Q: The target is an ACB domain-containing protein from Ecdysozoa, possibly just one domain of it. Its sequence is MGSAVEEAFEKSAADVRNLKSRPTDSELLEVYGLYKQATVGDNNEDAPRFLEFKAKSKWSAWKSYEGISKEEAMQKYTEKVQELVKKYGLT

The starting binder is an antibody Fv: VH: EVQLVESGGGLVKPGGSLRLSCAASGFTFSKSDMHWVRQAPGKGLEWVSSISSDGGTIYYADSVKGRFTISRDNSGNSLFLQMNSLRVEDTAVYYCARSSEDEGSSRKYDLLNNWGQGTLVTVSS VL: QSVLTQTPSASGTPGQRVTISCSGSRSNIGFLDVYWFQQFPGAAPQLLIYRGNNRPSGVPARFSGSKSDTSASLAISGLRSEDEAHYYCAALDIIRKALVFGGGTKVTVL

Predicted complex (target, then binder):
Amino acid sequence: MGSAVEEAFEKSAADVRNLKSRPTDSELLEVYGLYKQATVGDNNEDAPRFLEFKAKSKWSAWKSYEGISKEEAMQKYTEKVQELVKKYGLT
Amino acid sequence: EVQLVESGGGLVKPGGSLRLSCAASGFTFSKSDMHWVRQAPGKGLEWVSSISSDGGTIYYADSVKGRFTISRDNSGNSLFLQMNSLRVEDTAVYYCARSSEDEGSSRKYDLLNNWGQGTLVTVSS
Amino acid sequence: QSVLTQTPSASGTPGQRVTISCSGSRSNIGFLDVYWFQQFPGAAPQLLIYRGNNRPSGVPARFSGSKSDTSASLAISGLRSEDEAHYYCAALDIIRKALVFGGGTKVTVL
């Protein structure tokens, strides 16, 4: 089913790989969390240990979108990527 | 019962060194991440350093990097902080603190859930 | 200068609700869990709230935490004289690779 929301989401996933400059770590975590919520749904994985900063950060970013539907997460992902494209440009 | 007892604080001149110890009991020390947190007199809490249960992962606050070294002896149930090149702004009560593991235990406590009484370090001319 | 910003004081009479704010950034409160600590005069801090709104055993239900965007709040409902203490928020910070604290809020019971 190629809904307009899904098509925009897939285009945004391709665009984020082609940004001219690397976004900040915060921006990348937001994109990652929304991507996981959009493709998997709610985060039901066990939390990583505190000192695993990278793993904990990714886990927490995804968990922060708990309860948002996959479709809503796709819309939010697309909006965020469009902001990054405007900010950093596409190659 | 969980107990954490710090020792080794005292008065030292700027540029000097001190070694703090924390004796642990009442839990499996080798399965807990351990931390140092300090509090200057009349001030708030400042994180200093953390070390993973196996000693393989270590982090320091920027204010102490290159001067302080955290270590642990799992067979002796002890945590240490070697403090070199001490400055007046390092004056504080230094607390030893524990973070419990999530596996097999209650998931109620996963960060700094047990604290020692603290040991005072005074850096003064 | 603390990385997280707390108001320095709050007060109330017994039975009132007191709210303590904690302001951070996207790199800490925005993506990561918030913790709260209670410190009585002359004593070590104690964990009060972990991972947003979870209470350790022995912490009364009148303590609750919440978070919105890059800010967090601790609420004390039914304020009691034994709640007079300093309260600190804390969070992991992905940019600093550190645990960061607020400056503390002294709660006074009138």

Where is the site?

A: It spans a loop carrying Arg49, Phe50 and Leu51, and a helical surface including Leu29, Glu30, Phe53, Lys56, Ser57 and Ser60. All structures and outcomes here are computed, so statements about binding are predictions, not measurements. Binder residues carry VH or VL, numbered sequentially along each chain; unlabelled residues are the target's.

Q: What does VH Ser53Asp + VH Thr57Val + VH Asp110Glu do?

A: The original residues only graze the target: VH Ser53 at Arg49, VH Thr57 at Leu51, and VH Asp110 at Phe50 and Lys56. The modelled interface holds about level, so the start remains the working design. Both new carboxylates form salt bridges with Arg49, and VH Glu110 hydrogen-bonds to the Phe50 backbone. The cost of stripping water from these charges may cancel the gain.

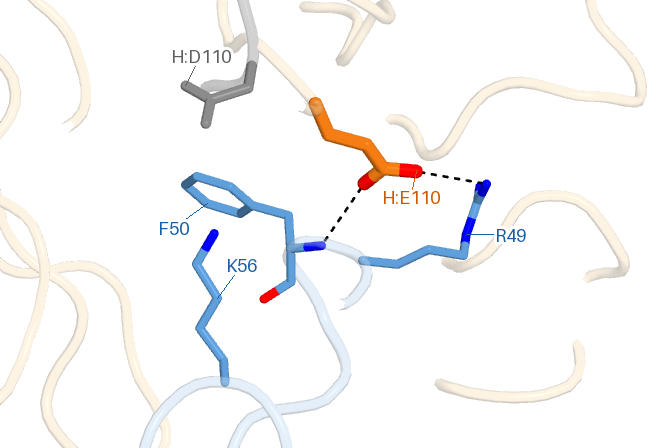
VH Asp110Glu beside Arg49, Phe50 and Lys56, with the old side chain gray, the new one orange and target residues blue. In every panel, a dashed line is a polar contact in that particular model; a bond that most other predictions lack is treated as absent in the text.

Q: And VH Glu101Pro + VH Glu103Arg + VH Leu111Glu?

A: VH Glu101 brushes Arg49, VH Glu103 has no lasting contact, and VH Leu111 rests against Phe50. The modelled interface improves, and this becomes the working design. VH Glu111 still lies against Phe50 and adds a hydrogen bond to its backbone. The other two new residues do not engage the target, so that bond is a plausible reason, though its effect is not isolated.

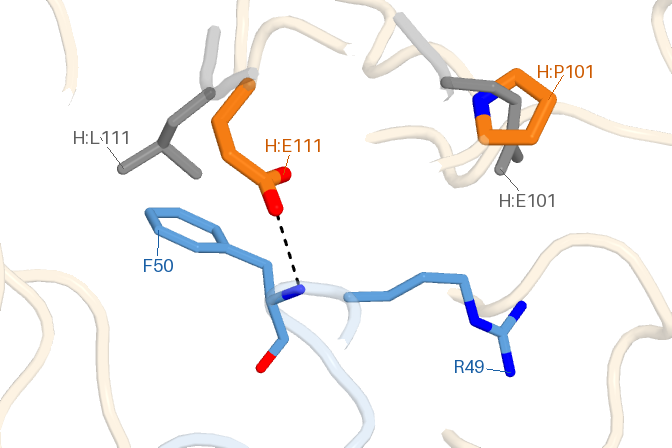
VH Leu111Glu and VH Glu101Pro with Arg49 and Phe50.

Q: What about VH Asp33Ala + VH Asp102Ser?

A: VH Asp33 forms a salt bridge with Arg49 and touches Leu51, while VH Asp102 has no regular partner. The pair is predicted to destabilize the complex and is dropped. No reliable pose emerges, but alanine cannot pair with arginine's charge, which may matter.

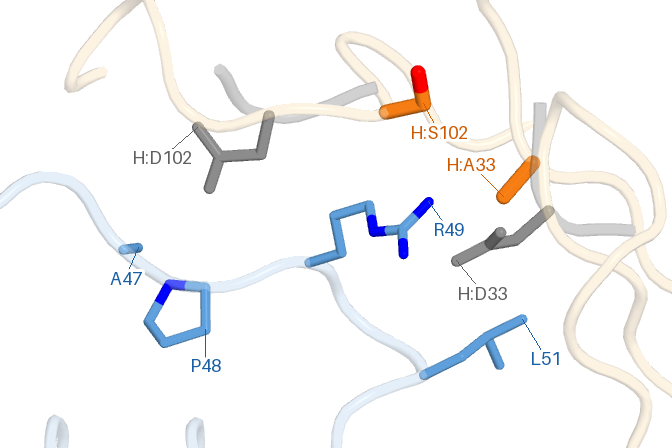
VH Asp33Ala and VH Asp102Ser with Ala47, Arg49 and Leu51.

Q: How does VH Asp33Gly + VH Arg107Leu + VH Glu111His fare?

A: It replaces the partners of Arg49 and the Phe50 backbone, along with VH Arg107, which skims Asp46. The modelled interface deteriorates, so the working design stands. The pose is uncertain; removing two acidic anchors from the target loop is a possible cause.

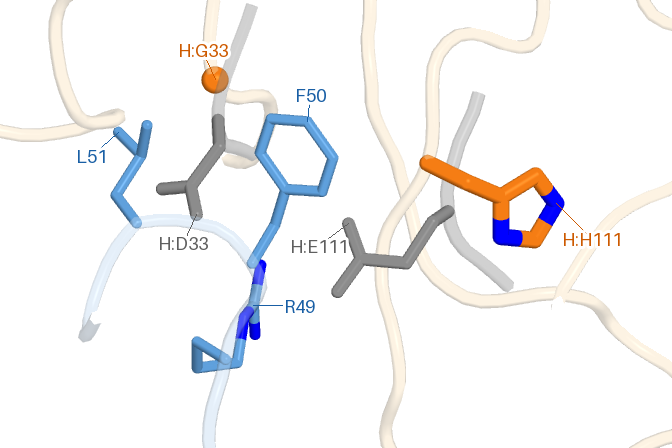
VH Glu111His and VH Asp33Gly with Arg49, Phe50 and Leu51.

Q: What happens with VH Arg103Gln + VL Leu32Tyr + VL Leu92Phe?

A: VH Arg103 holds no target residue, VL Leu32 covers Ser57 and Ser60, and VL Leu92 meets Phe50 and Phe53. This candidate is predicted to destabilize the complex and is set aside. VL Tyr32 keeps both serines and hydrogen-bonds to Ser57, while VL Phe92 trades Phe53 for Lys56. These contacts do not clearly explain the loss.

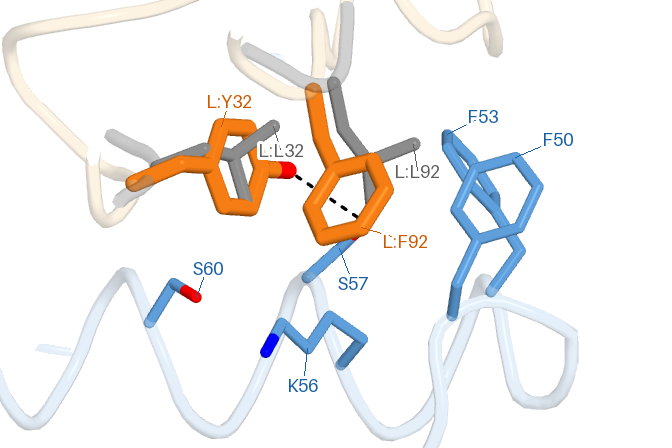
VL Leu32Tyr and VL Leu92Phe with Phe50, Phe53, Lys56, Ser57 and Ser60.

Q: And VH Glu111Met + VL Leu92Glu?

A: VH Glu111 bonds to the Phe50 backbone, and VL Leu92 lies against Phe50 and Phe53. The modelled interface deteriorates, and neither substitution is kept. VL Glu92 gains a salt bridge with Lys56, but VH Met111 lacks the backbone bond. The pose also shifts, parting VL Arg26 from Glu30 and VL Phe31 from Ser26 and Leu29. Those losses probably outweigh the new bridge.

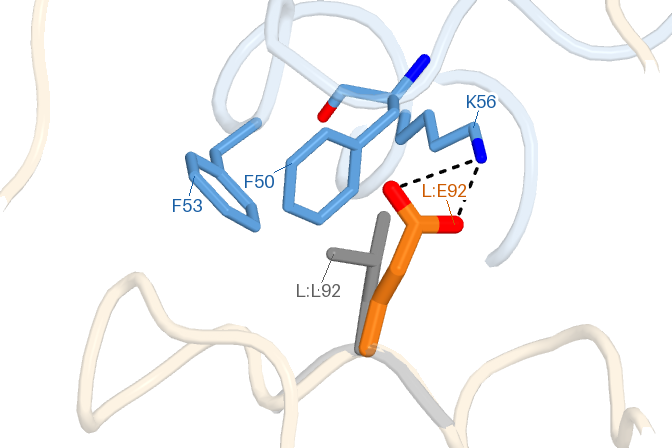
VL Leu92Glu with Phe50, Phe53 and Lys56, the old binder overlaid on the new pose.

Q: What of VH Ser52Leu + VL Leu92Phe?

A: VH Ser52 just reaches Leu51, and VL Leu92 contacts Phe50 and Phe53. Together the substitutions are predicted to destabilize the complex, so both are discarded. Two larger side chains might crowd the target loop, but there is no dependable pose to show it.

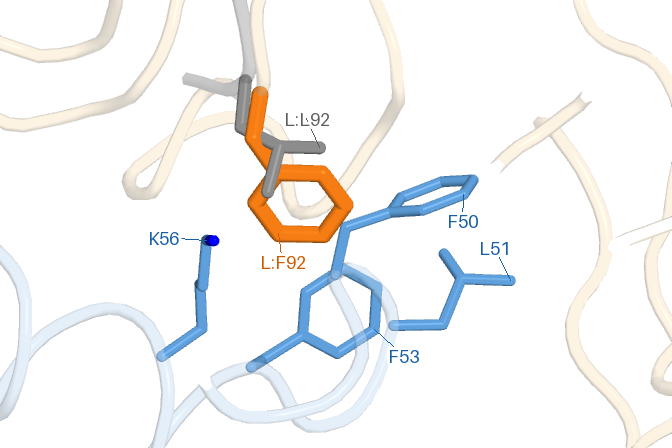
VL Leu92Phe with Phe50, Leu51, Phe53 and Lys56.

Q: How about VH Arg103Lys + VL Phe31Asn + VL Asp93Phe?

A: VL Phe31 spreads across Ser26, Leu29, Glu30 and Ala61. VL Asp93 grazes Phe53, and VH Arg103 has no partner. The modelled interface deteriorates, leaving the working design in place. VL Asn31 only brushes Ser60, VH Lys103 skims Asp46, and VL Phe93 finds no lasting contact. The bridge from VL Arg26 to Glu30 also goes. A small amide probably cannot cover this helical patch as the ring does.

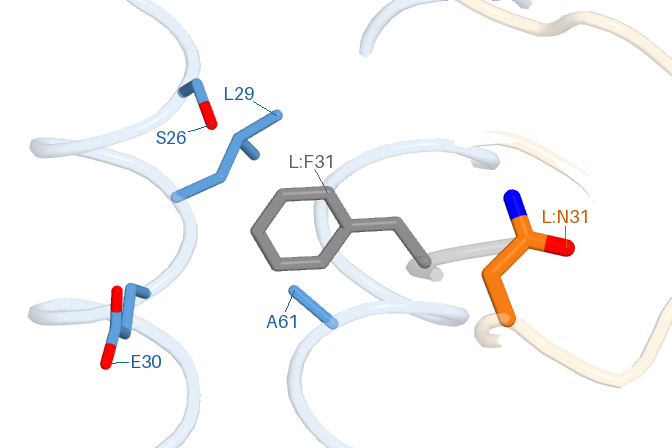
VL Phe31Asn with Ser26, Leu29, Glu30 and Ala61.

Q: What does VH Asp33Ile + VH Ser50Phe give?

A: Both original residues touch Leu51, and VH Asp33 also pairs with Arg49. The candidate is predicted to destabilize the complex and is not kept. Its placement is unresolved, so lost charge pairing and excess bulk around Leu51 are only inferences.

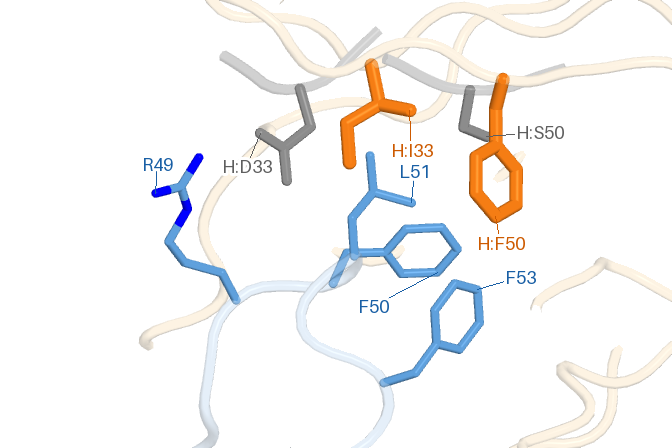
VH Asp33Ile and VH Ser50Phe with Arg49, Phe50, Leu51 and Phe53.

Q: And VL Arg26His + VL Ile94Leu?

A: VL Arg26 bridges to Glu30, and VL Ile94 meets Ser26, Leu29 and Phe53. Predicted stability is essentially unchanged, and the working design stays. VL His26 grazes Ser26, while VL Leu94 contacts Leu29 and Ser57. The Glu30 bridge seems dispensable here, perhaps because water competes for both charges.

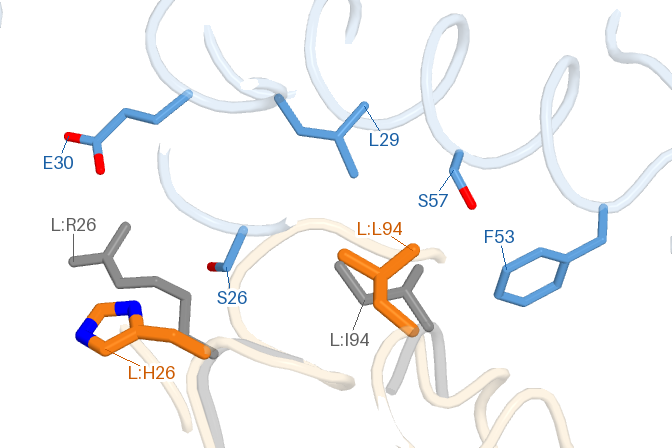
VL Ile94Leu and VL Arg26His with Ser26, Leu29, Glu30, Phe53 and Ser57.

Q: What about VH Thr57Ser + VH Arg107His + VL Leu32Phe?

A: VH Thr57 and VH Arg107 lightly touch Leu51 and Asp46, respectively, and VL Leu32 covers Ser57 and Ser60. The modelled interface improves, and all three carry forward. VH Ser57 still skims Leu51, VH His107 has no steady partner, and VL Phe32 reaches Lys56 as well as both serines. Broader coverage of the helix may explain the gain, even though VL Asp33 loses a bridge to Lys56 and VL Phe31 leaves Glu30.

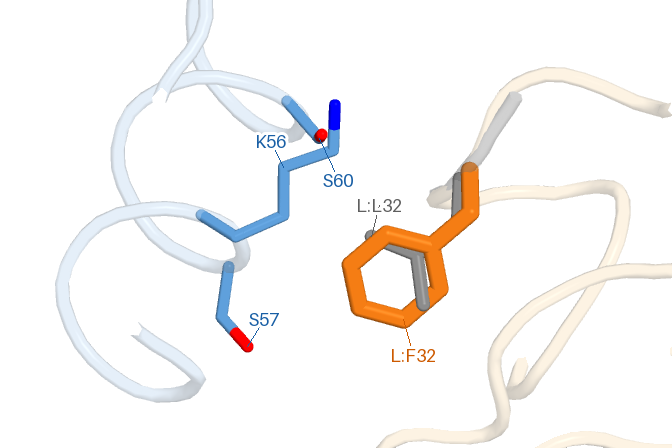
VL Leu32Phe with Lys56, Ser57 and Ser60.

Q: How does VH Ser32Asp + VL Arg51Trp do?

A: VH Ser32 makes no consistent contact, and VL Arg51 brushes Ala47. The pair is predicted to destabilize the complex and is dropped. VH Asp32 scarcely reaches Arg49, and VL Trp51 settles on no target residue. VL Ile94 loses Leu29 and Phe53, so the cost may be indirect.

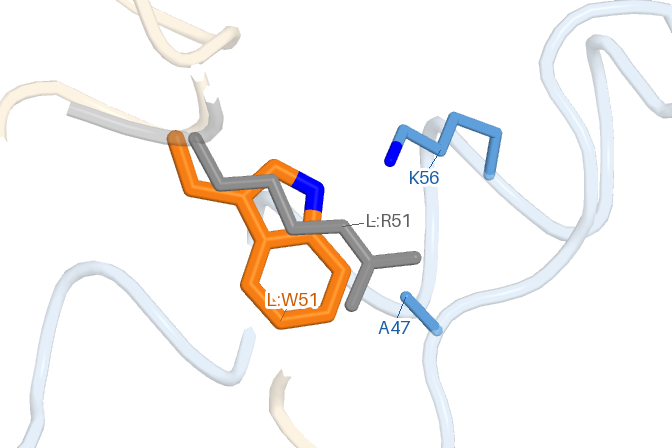
VL Arg51Trp with Ala47 and Lys56.

Q: And VL Asp33Glu + VL Gly52Asn?

A: VL Asp33 now only grazes Trp59, and VL Gly52 has no lasting contact. These substitutions are predicted to stabilize the complex and join the working design. VL Glu33 forms a salt bridge with Lys56, while VL Asn52 stays unengaged. Elsewhere VL Phe31 regains Glu30 and VL Leu99 loses Phe50. Glutamate's extra methylene probably brings the charge within easier reach of the lysine.

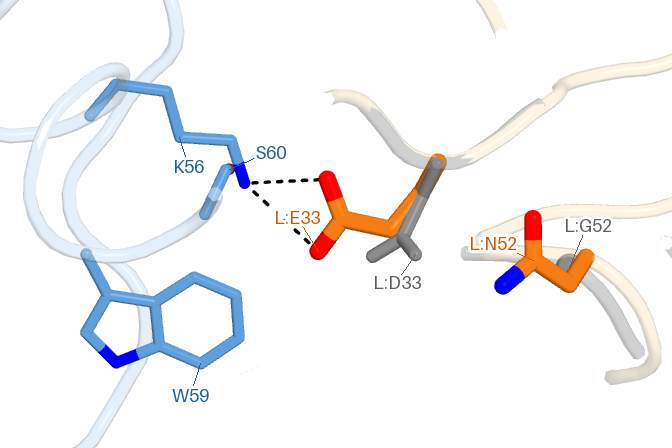
VL Asp33Glu and VL Gly52Asn with Lys56, Trp59 and Ser60.

Q: What happens with VH Ser53Thr + VL Phe32Leu + VL Glu33Asp?

A: VH Ser53 skims Arg49, VL Phe32 covers Lys56, Ser57 and Ser60, and VL Glu33 pairs with Lys56. The modelled interface deteriorates sharply, and nothing is kept. VH Thr53 behaves much like the serine. VL Leu32 misses Ser60, VL Asp33 hydrogen-bonds to Ser60 instead of bridging to Lys56, and VH Tyr59 and VH Glu111 lose their bonds to the target backbone. The two VL residues may therefore help seat the whole Fv.

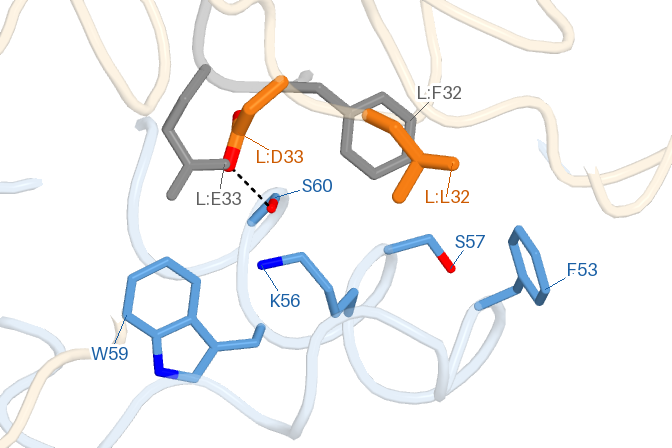
VL Phe32Leu and VL Glu33Asp with Lys56, Ser57, Trp59 and Ser60.

Q: What of VH Ser57Trp + VL Phe32Gln + VL Leu92Tyr?

A: VH Ser57 brushes Leu51, VL Phe32 lies along the Lys56 helix, and VL Leu92 meets Phe50. This candidate is predicted to destabilize the complex greatly and is discarded. VH Trp57 reaches Glu52 and VL Tyr92 touches Phe50 and Phe53, but VL Gln32 makes only glancing contact with the helix. Losing that ring's packing probably costs more than the additions repay.

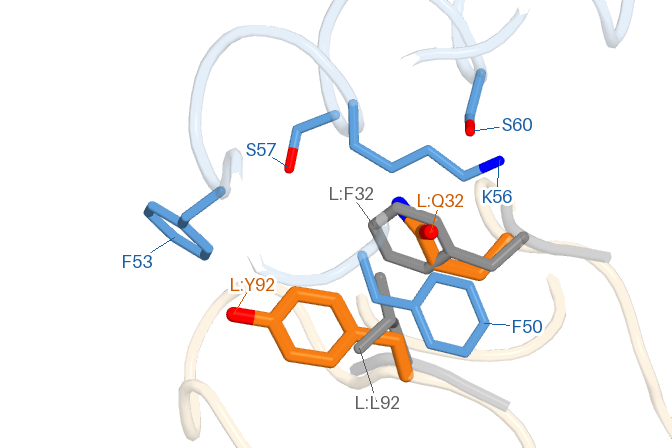
VL Phe32Gln and VL Leu92Tyr with Phe50, Phe53, Lys56, Ser57 and Ser60.

Q: How about VH Ser50Lys + VH Tyr109His + VL Gly30Thr?

A: VH Ser50 sits against Leu51, VH Tyr109 rests on Arg49, and VL Gly30 grazes Ser64. The modelled interface deteriorates severely, so the working design stands. No trustworthy pose results. A long, charged lysine may fit poorly beside nonpolar Leu51, though any of the three could contribute.

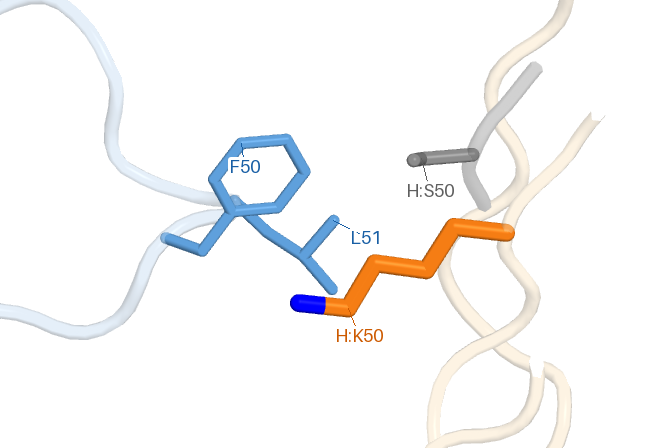
VH Ser50Lys with Phe50 and Leu51.

Q: And VH Glu111Met + VL Glu33Asp?

A: These glutamates hold the Phe50 backbone and Lys56, respectively. Replacing them is predicted to destabilize the complex markedly, so both glutamates stay. VH Met111 touches Phe50 without the hydrogen bond, VL Asp33 has no steady partner, and VL Tyr35 loses Phe50. Nonpolar contact apparently cannot replace the two polar links.

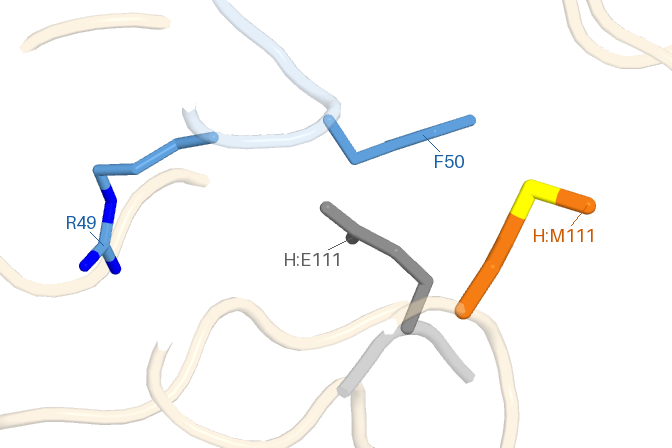
VH Glu111Met with Arg49 and Phe50.

Q: What does VH Tyr59Phe + VL Arg51Trp do?

A: VH Tyr59 lies against Leu51 and Phe53 and hydrogen-bonds to the Leu51 backbone; VL Arg51 has no consistent contact. The modelled interface improves, and both substitutions are kept. VH Phe59 retains the packing without the bond, VL Trp51 rests on Ala47 and Trp59, and VL Leu92 gains Lys56. The indole's added surface may help. It finds no partner in the earlier candidate, so its value likely depends on its neighbours.

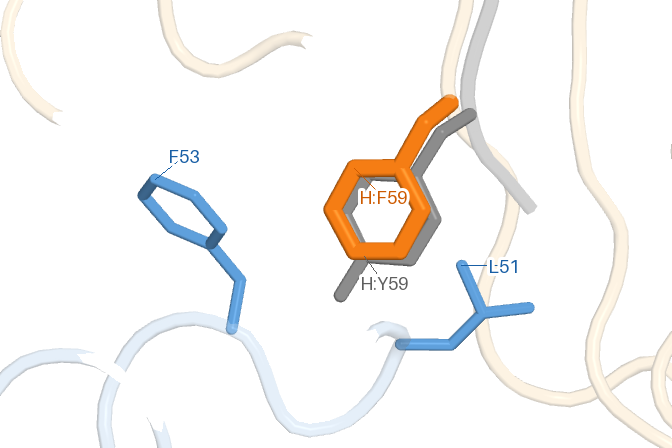
VH Tyr59Phe with Leu51 and Phe53.

Q: Which design is best overall?

A: It is this working design: VH: EVQLVESGGGLVKPGGSLRLSCAASGFTFSKSDMHWVRQAPGKGLEWVSSISSDGGSIFYADSVKGRFTISRDNSGNSLFLQMNSLRVEDTAVYYCARSSPDRGSSHKYDELNNWGQGTLVTVSS VL: QSVLTQTPSASGTPGQRVTISCSGSRSNIGFFEVYWFQQFPGAAPQLLIYWNNNRPSGVPARFSGSKSDTSASLAISGLRSEDEAHYYCAALDIIRKALVFGGGTKVTVL

It carries VH Thr57Ser + VH Tyr59Phe + VH Glu101Pro + VH Glu103Arg + VH Arg107His + VH Leu111Glu, together with VL Leu32Phe + VL Asp33Glu + VL Arg51Trp + VL Gly52Asn. Its interface is modelled with confidence and predicted to be far better than the starting one.

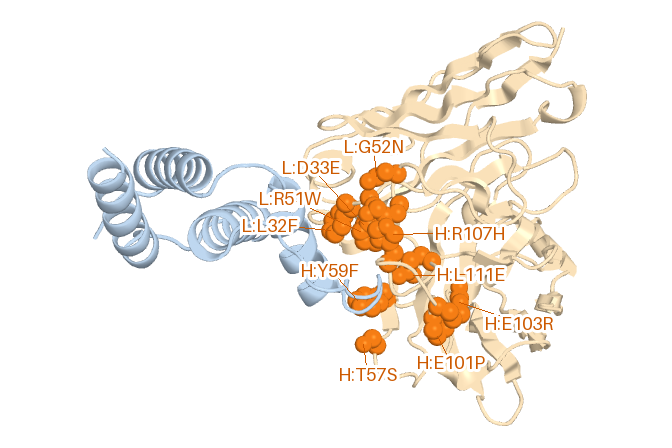
The whole final complex, with the target pale blue, the binder pale orange and side chains that differ from the start as orange spheres.

Q: What does this target want from a binder?

A: The predictions favor three acidic anchors: VH Asp33 for Arg49, VH Glu111 for the Phe50 backbone, and VL Glu33 for Lys56. Around them they favor aromatic surfaces, with VL Phe31 and VL Phe32 on the helices, VH Phe59 on Leu51 and Phe53, and, in this setting, VL Trp51 on Ala47 and Trp59. They also favor keeping small VH Ser50 beside Leu51 and aliphatic VL Leu92 beside Phe50.

They disfavor removing or shortening the anchors, replacing either VL phenylalanine with an amide, enlarging VH Ser50, or giving VL position 92 a ring or an acid. Extra salt bridges to Arg49 bring no evident predicted gain. Since every candidate combines substitutions, each single-position preference remains an inference.